An aspartate sits in a loop just past the end of a helix, with a leucine and a phenylalanine immediately before it, so that a negative charge and a greasy patch lie side by side. This is the site on our target, a DUF732 domain-containing protein from Mycobacteriaceae, and the binder is an antibody Fv. All structures and binding changes here come from computation, not from experiment.

Target sequence: MSDADSGRVAFIGTLDLFDVPYGSEDGAVQQAKGLCLWYEVNDTFFEMGAAQLLKENPEFTPEDAGHFAGAATAIYCPEHGPKGGG

Starting antibody: VH: QVQLQESGPGLVKPSETLSLTCTVSGGSISGYSWSWIRQPPGKGLEWIGYIRGSGSTKYNPSLKSRVTISVDTAKNQFSLNLNSVTAADTAVYYCARSKMKEDSSGIAYREGDVWGQGTPVTVSS VL: DIVMTQSPLSLPVTPGEPASMSCRSSQSLVLIKGLSALDWYLQKPGQSPQLLIYLASNRFSGVSDRFSGSGSGTNFTLKISRVEAEDVGVYYCMQRLSLPRTFGPGTKVDIK

Folding the sequences together gives this model.
Amino acid sequence: MSDADSGRVAFIGTLDLFDVPYGSEDGAVQQAKGLCLWYEVNDTFFEMGAAQLLKENPEFTPEDAGHFAGAATAIYCPEHGPKGGG
Amino acid sequence: QVQLQESGPGLVKPSETLSLTCTVSGGSISGYSWSWIRQPPGKGLEWIGYIRGSGSTKYNPSLKSRVTISVDTAKNQFSLNLNSVTAADTAVYYCARSKMKEDSSGIAYREGDVWGQGTPVTVSS
Amino acid sequence: DIVMTQSPLSLPVTPGEPASMSCRSSQSLVLIKGLSALDWYLQKPGQSPQLLIYLASNRFSGVSDRFSGSGSGTNFTLKISRVEAEDVGVYYCMQRLSLPRTFGPGTKVDIK
Repeated sequence: MSDADSGRVAFIGTLDLFDVPYGSEDGAVQQAKGLCLWYEVNDTFFEMGAAQLLKENPEFTPEDAGHFAGAATAIYCPEHGPKGGG
Repeated sequence: QVQLQESGPGLVKPSETLSLTCTVSGGSISGYSWSWIRQPPGKGLEWIGYIRGSGSTKYNPSLKSRVTISVDTAKNQFSLNLNSVTAADTAVYYCARSKMKEDSSGIAYREGDVWGQGTPVTVSS
Repeated sequence: DIVMTQSPLSLPVTPGEPASMSCRSSQSLVLIKGLSALDWYLQKPGQSPQLLIYLASNRFSGVSDRFSGSGSGTNFTLKISRVEAEDVGVYYCMQRLSLPRTFGPGTKVDIK
């Protein structure tokens, strides 16, 4: 299993652990990568990315958005993760 | 305090549809994941799928072509339909609630996991 | 699908003594932050399953501190420090890393 495959498994597994809704696995991975780009473009702290996800995904609860952003940053852009790095 | 109770016919003929309902009392159906799990006689447990209060579903790929899970928030119920049953679908069917949360320190924990008592279903001609 | 295996399948025990059982997965269950997506359930005779341990090592609310879980990745252990008569039943591990959720075959704990 490649490192990219392992990251994807850990990301999707974390969404499934918290029952975060998503359409397809591929779609969720692309959304995570898009969030990482959004953080770079907007140069902002973790909670703003979670708030953006909540706006973009009306089926999310605030907890879903936090879990999604946490999993996405942990795998695809750790420098944008919660706490410790802001 | 939250209780789940399965209901439905105990006997279903081959090729017909198995329909079960889980009634939730003592709590709201929204905000949680609601699962169906089954256990064939004398055997282990098989996850069928889940639904959230919003209607979002995930199914076991082995059953996906035959299974539908639905929710009726007004009645505080969720349901299982399994089409085209065979003897292999004979089992005790459980409904269950689960939730994984995080505390203010970011530590994950389970809240409010509960199972129904189970309802036996036999598929026989 | 992730295959879960358990050993022993049958575990005769003596009340007051410790007991231990294992669970293995066909692939790593590691999530973010090193968490392992592994739950343990007990199904007592004639009852539905009840959650004991989640994320490999955390006791669910109300579960006796006689139960402890350990392990990570693919190899997990459930221990009972002092077996009581009420501990009789079948212990299942379940992975929550991926869908479908899959259970092990169970370890049946009986009094000798």

Residues are numbered sequentially along each chain, without an antibody numbering scheme. Each candidate adds substitutions to the best design so far, the incumbent, and is compared with it.

## Candidate 1: CDR-H2 and CDR-H3

Problem: Heavy-chain Gly53 has no steady target contact, while heavy-chain Glu102 lies against the target's Phe18 and His67. True or false: G53V + E102M strengthens predicted binding.

Solution: True, predicted binding improves, and this becomes the incumbent. Met102 rests on Phe18, and Val53 makes no lasting contact. Methionine plausibly suits an aromatic neighbor better than a carboxylate does, but the substitutions are not tested apart.

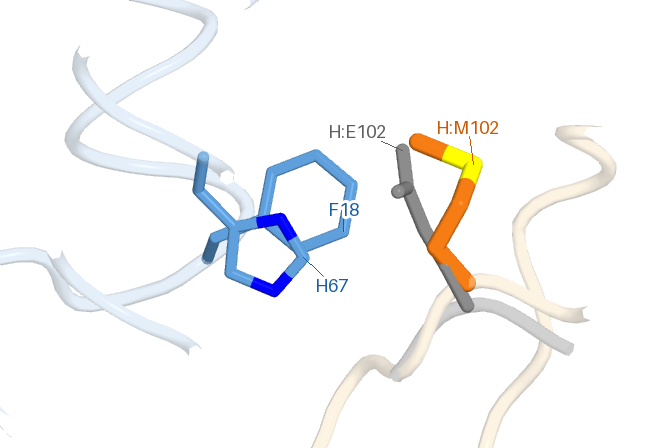
Heavy-chain E102M beside the target's Phe18 and His67, with the old side chain gray, the new one orange and target residues blue. Throughout, dashed lines are the polar contacts of just the one model drawn; a bond that most other predictions lack is treated as absent in the text.

## Candidate 2: within CDR-L1

Problem: Light-chain Leu31 sits on the target's Gly13 and Leu17, and light-chain Ala37 has no regular contact. What happens to binding with L31R + A37V?

Solution: Predicted binding falls sharply. The complex cannot be modelled with confidence, so there are no new contacts to read. Arginine may be a poor match for a nonpolar helix face, though Val37 could also disturb the loop.

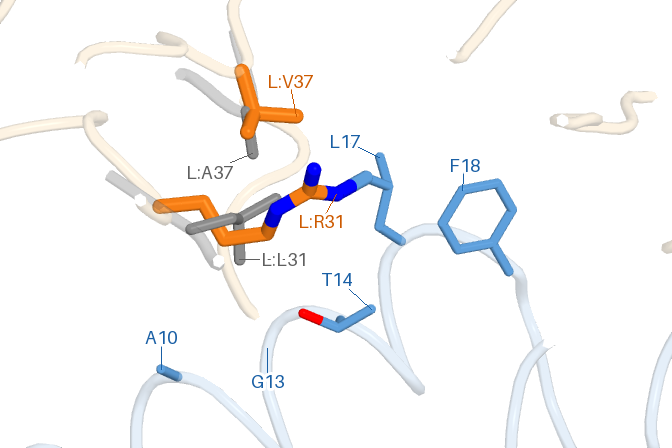
Light-chain L31R + A37V, with the target's Gly13, Thr14, Leu17 and Phe18.

## Candidate 3: a leucine in CDR-L3

Problem: In the incumbent, light-chain Leu97 only grazes the target's Gly13 and Asp16. Does the L97G variant hold on as well?

Solution: Yes, and it is predicted to hold far better, making it the new incumbent. Gly97 still just grazes those residues, but backbone hydrogen bonds appear from light-chain Ile32 to the target's Thr14 and from light-chain Leu99 to its Asp16. Less bulk and a more flexible backbone may let the loops settle against the helix.

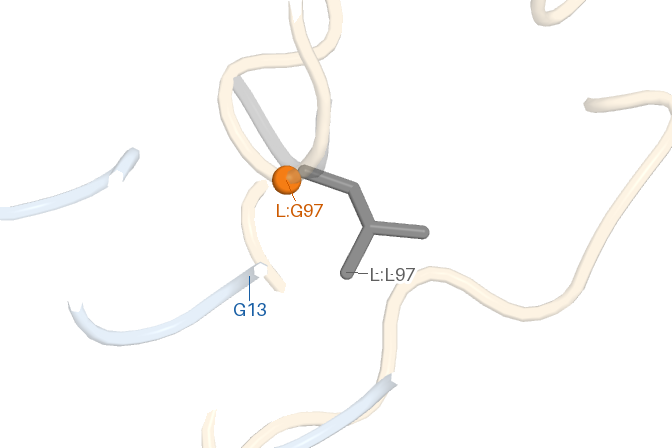
Light-chain L97G near the target's Gly13.

## Candidate 4: an arginine and an isoleucine

Problem: Heavy-chain Arg52 hydrogen-bonds to the backbone of the target's Asp19 and forms a salt bridge with its Asp64. Light-chain Ile32, besides its backbone bond, nestles against the target's Thr14, Ala71, Ala74 and Ile75. True or false: R52K + I32S tightens predicted binding.

Solution: False; predicted binding weakens. Lys52 keeps the arginine's interactions. Ser32 retains the backbone bond and adds a hydrogen bond to Thr14, but gives up the nonpolar packing, which is the likelier cost.

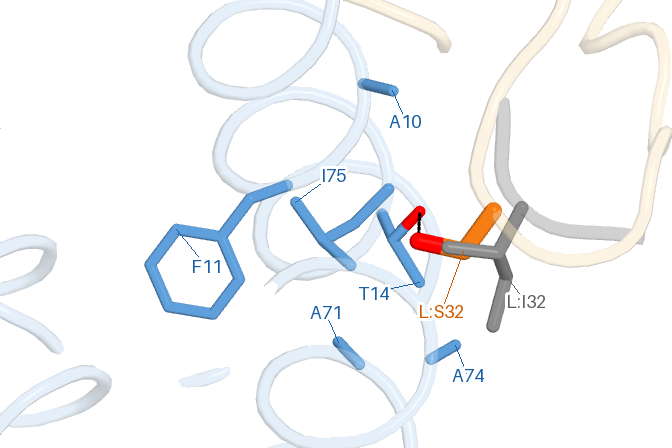
Light-chain I32S among the target's Thr14, Ala71, Ala74 and Ile75.

## Candidate 5: a lysine in CDR-H3

Problem: Heavy-chain Lys101 brushes the target's Phe18 and Glu63. What does K101H do to binding?

Solution: Predicted binding stays put, and so does the incumbent. His101 brushes only Phe18, while heavy-chain Ser56 comes to rest on the target's Pro21. Neither lysine nor histidine seems to contribute much here.

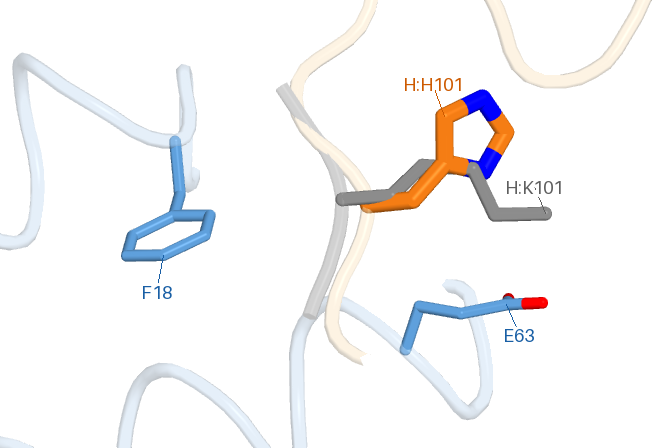
Heavy-chain K101H near the target's Phe18 and Glu63.

## Candidate 6: both CDR3 loops

Problem: Heavy-chain Ser104 makes no steady contact. Light-chain Arg101 hydrogen-bonds to the backbone of the target's Asp16 and pairs with the charge of its Asp19. Does S104V + R101D bind as well as the incumbent?

Solution: No, it is predicted to bind far less well. Asp101 loses contact with the target, and Val104 only skims the target's terminal Gly86. A new salt bridge from heavy-chain Lys101 to the target's Glu63 does not compensate. The probable cause is a negative charge facing an already acidic patch.

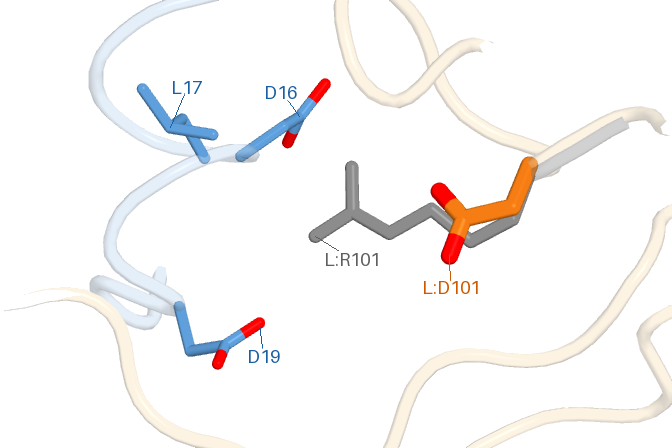
Light-chain R101D with the target's Asp16, Leu17 and Asp19.

## Candidate 7: three loops at once

Problem: Heavy-chain Gly106 has no regular contact, light-chain Leu35 lightly touches the target's Leu17, and light-chain Ser98 lightly touches its Asp16. True or false: G106S + L35V + S98Y improves predicted binding.

Solution: False; predicted binding is much weaker. Ser106 skims the target's Gly85, Val35 loses touch, and Tyr98 reaches the target's Val9. Light-chain Leu99 loses its backbone bond to Asp16, so the tyrosine may shift CDR-L3, but no substitution can be singled out.

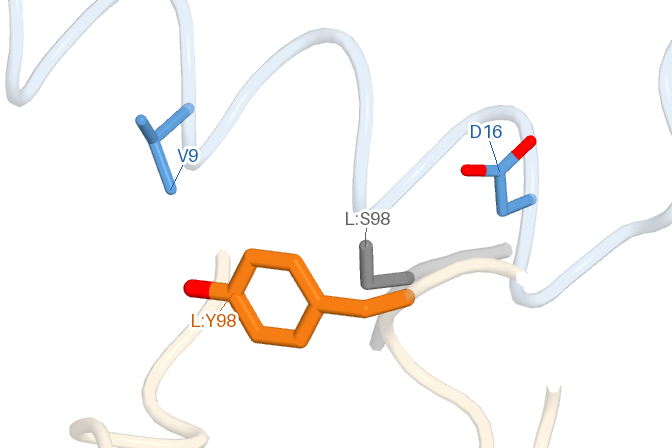
Light-chain S98Y with the target's Val9 and Asp16.

## Candidate 8: two arginines and an isoleucine

Problem: Heavy-chain Arg52 links the target's Asp19 and Asp64, and light-chain Ile32 lies between its Thr14 and Ile75. Light-chain Arg96 grazes the target's Gly13, Asp16, Leu17 and Asp19. How does binding respond to R52E + I32T + R96S?

Solution: Predicted binding drops steeply. Thr32 preserves the packing and adds a hydrogen bond to Thr14, while Ser96 grazes only Gly13 and Leu17. Glu52 loses the salt bridge and puts a like charge beside Asp19, making repulsion the leading suspect. Heavy-chain Tyr50 gains a bond to Asp19, but heavy-chain Lys58 and light-chain Leu99 lose theirs to the target's Tyr22 and Asp16, respectively.

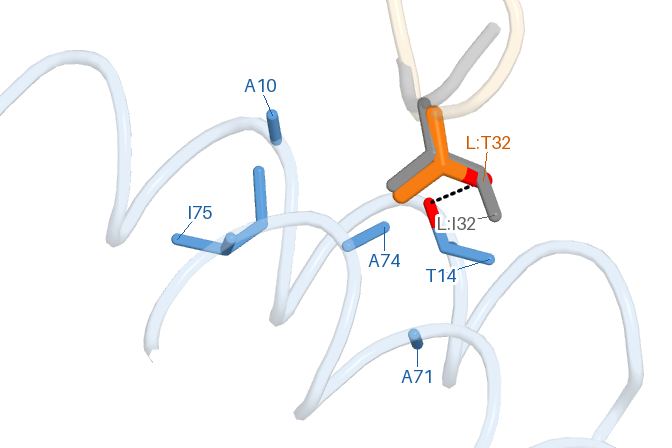
Light-chain I32T among the target's Thr14, Ala71, Ala74 and Ile75.

## Candidate 9: an arginine and a serine

Problem: Heavy-chain Arg52 engages the target's Asp19 and Asp64, whereas heavy-chain Ser105 has no steady partner. Does R52K + S105G hold on as well?

Solution: Yes, about as well in the prediction, and the incumbent stays. Lys52 keeps the hydrogen bond and salt bridge, and Gly105 just skims the target's Gly85. Lysine seems an adequate stand-in, which points to I32S as the problem in candidate 4.

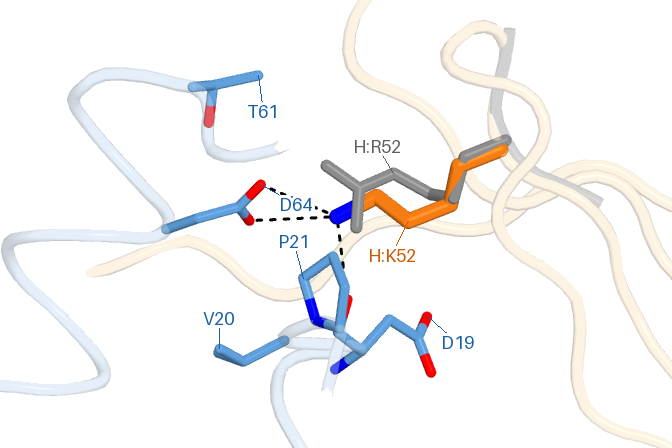
Heavy-chain R52K with the target's Asp19, Pro21 and Asp64.

## Candidate 10: a pair of aromatics

Problem: Heavy-chain Arg52 bonds to the target's Asp19 and Asp64, and light-chain Ile32 fits against its Thr14, Ala71, Ala74 and Ile75. True or false: R52Y + I32W strengthens predicted binding.

Solution: False; predicted binding gets far weaker. Tyr52 lies along the target's Asp19, Val20 and Pro21 and hydrogen-bonds to that backbone, but the salt bridge is gone. Trp32 packs against the target's Thr14, Phe18 and Ala74, and the backbone bonds gained in candidate 3 disappear. Lost charge and excess bulk may both matter.

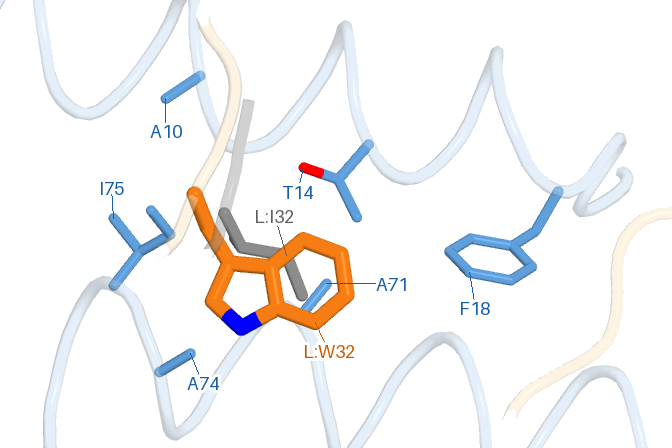
Light-chain I32W with the target's Thr14, Phe18, Ala74 and Ile75.

## Candidate 11: a leucine in CDR-L2

Problem: Light-chain Leu55 rests against the target's Leu17. What happens with L55F?

Solution: Predicted binding decreases greatly. Phe55 still meets Leu17, but light-chain Ile32 loses its backbone bond to the target's Thr14. The larger, rigid ring may nudge CDR-L1 out of place.

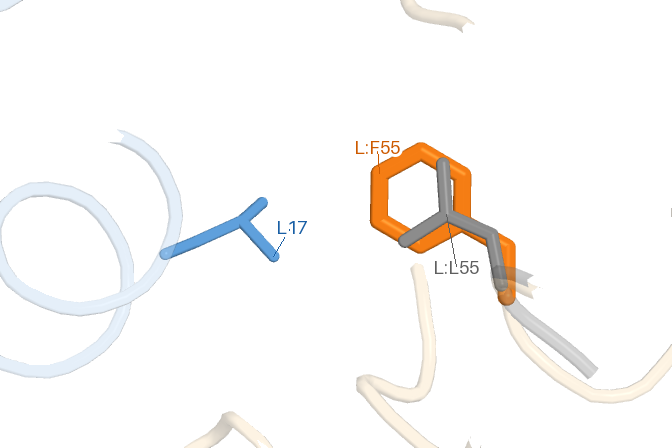
Light-chain L55F against the target's Leu17.

## Candidate 12: CDR-H3 and CDR-L1

Problem: Heavy-chain Ser105 has no lasting contact, and light-chain Leu31 covers the target's Gly13 and Leu17. Does S105Q + L31W hold on as well as before?

Solution: No, its predicted hold is much poorer. Gln105 finds no partner, and Trp31 covers the same residues as the leucine. Heavy-chain Ser56 picks up the target's Pro21, but light-chain Ile32 again loses its backbone bond to the target's Thr14. Tryptophan is probably too large for this spot.

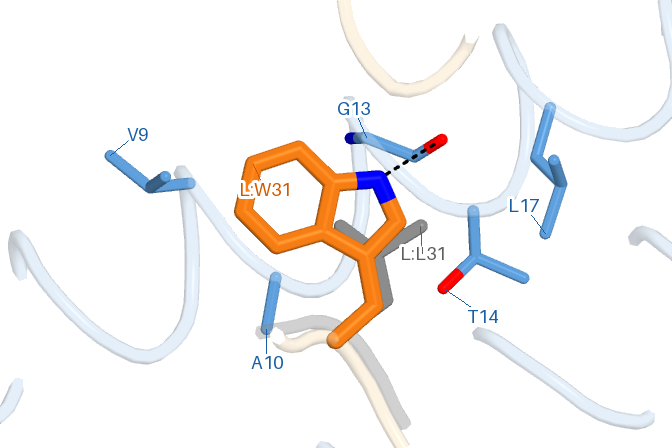
Light-chain L31W over the target's Gly13, Thr14 and Leu17.

## Candidate 13: three ring side chains

Problem: Heavy-chain Tyr50 leans on the target's Asp19, heavy-chain Gly106 has no steady contact, and light-chain Leu35 just reaches the target's Leu17. True or false: Y50W + G106H + L35W improves predicted binding.

Solution: True, predicted binding improves, and this is the new incumbent. On the target, Trp50 hydrogen-bonds to Asp19 and packs against it and Pro21, His106 meets Pro82, and Trp35 covers Leu17 and Phe18. Heavy-chain Met102 also reaches the target's His67. These rings seem to fill available space, though their individual shares are unknown.

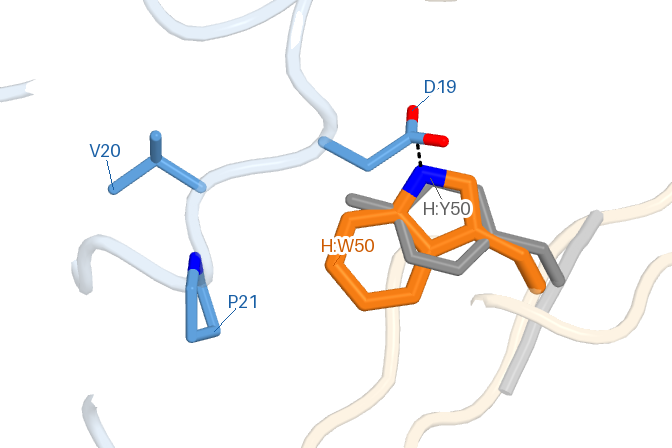
Heavy-chain Y50W with the target's Asp19, Val20 and Pro21.

## Candidate 14: an arginine in CDR-H2

Problem: Heavy-chain Arg52 still bonds to the backbone of the target's Asp19 and pairs with its Asp64. What does R52M do?

Solution: Predicted binding falls a long way. Met52 packs against the target's Asp19 and Pro21 but makes neither polar interaction. Heavy-chain Trp50 slips off Pro21 and heavy-chain Lys58 off the target's Tyr22, and scattered new contacts do not make up the loss. Taken with lysine, glutamate and tyrosine at this position, the result suggests that positive charge is what counts.

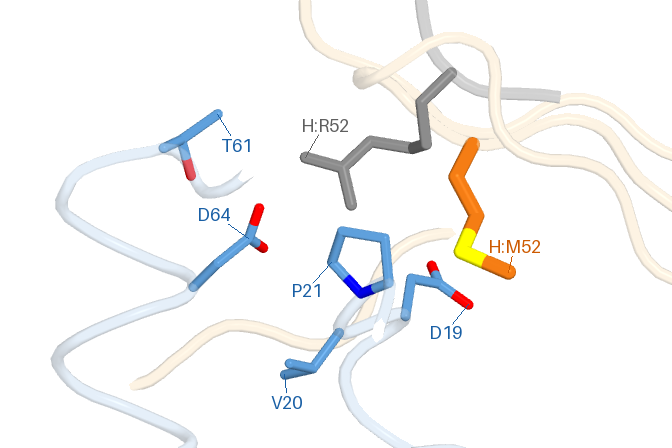
Heavy-chain R52M with the target's Asp19, Pro21 and Asp64.

## Candidate 15: another CDR-L3 leucine

Problem: Light-chain Leu99 lies against the target's Asp16. Does the L99G variant hold on as well?

Solution: No, it is predicted to hold less well. Gly99 hardly reaches Asp16. Heavy-chain Lys58 gains a salt bridge to Asp16 and a different hydrogen bond to the target's Tyr22, but gives up its packing on Tyr22 and its backbone bonds to the target's Tyr22 and Gly23. The leucine may both cover the helix and keep that lysine in position.

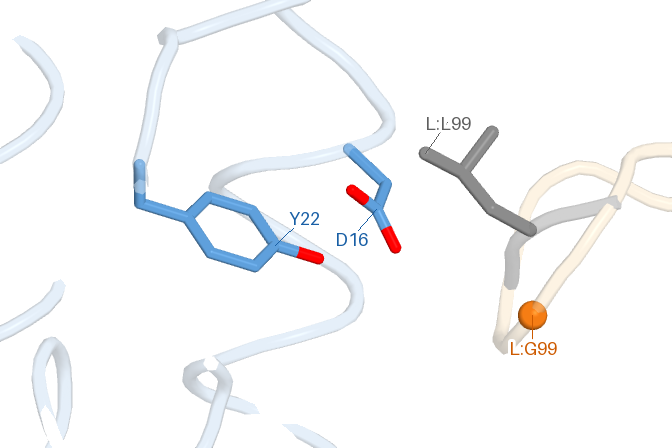
Light-chain L99G with the target's Asp16 and Tyr22.

## What this target wants

The best design is candidate 13, which carries heavy-chain Y50W + G53V + E102M + G106H and light-chain L35W + L97G. It is predicted to bind far better than the starting antibody, with a confidently modelled interface.

Final antibody: VH: QVQLQESGPGLVKPSETLSLTCTVSGGSISGYSWSWIRQPPGKGLEWIGWIRVSGSTKYNPSLKSRVTISVDTAKNQFSLNLNSVTAADTAVYYCARSKMKMDSSHIAYREGDVWGQGTPVTVSS VL: DIVMTQSPLSLPVTPGEPASMSCRSSQSLVLIKGWSALDWYLQKPGQSPQLLIYLASNRFSGVSDRFSGSGSGTNFTLKISRVEAEDVGVYYCMQRGSLPRTFGPGTKVDIK

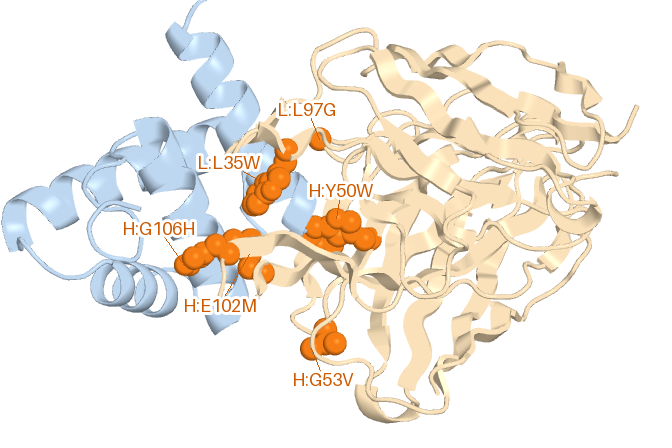
The final complex, with the target pale blue, the binder pale orange and the side chains that differ from the start as orange spheres.

The predictions favor positive charge around the target's acidic residues. Heavy-chain position 52 suits arginine or lysine, linking Asp19 to Asp64, and light-chain Arg96 and Arg101 both pair with Asp19. Heavy-chain Ser33 and Trp50 hydrogen-bond to the same aspartate, while heavy-chain Lys58 holds the target's backbone at Tyr22 and Gly23.

The target's Leu17 and Phe18 favor nonpolar cover, supplied by heavy-chain Met100 and Met102 and light-chain Leu31, Trp35 and Leu55. Size appears to matter position by position. In the light chain, the predictions prefer mid-sized aliphatic side chains at 31, 32, 55 and 99 and glycine at 97, with room for tryptophan at 35.

They argue against acidic side chains near the target's Asp19, an uncharged residue at heavy-chain 52, trimming light-chain Ile32 to serine or Leu99 to glycine, and aromatic bulk that costs light-chain Ile32 its backbone bond to the target's Thr14.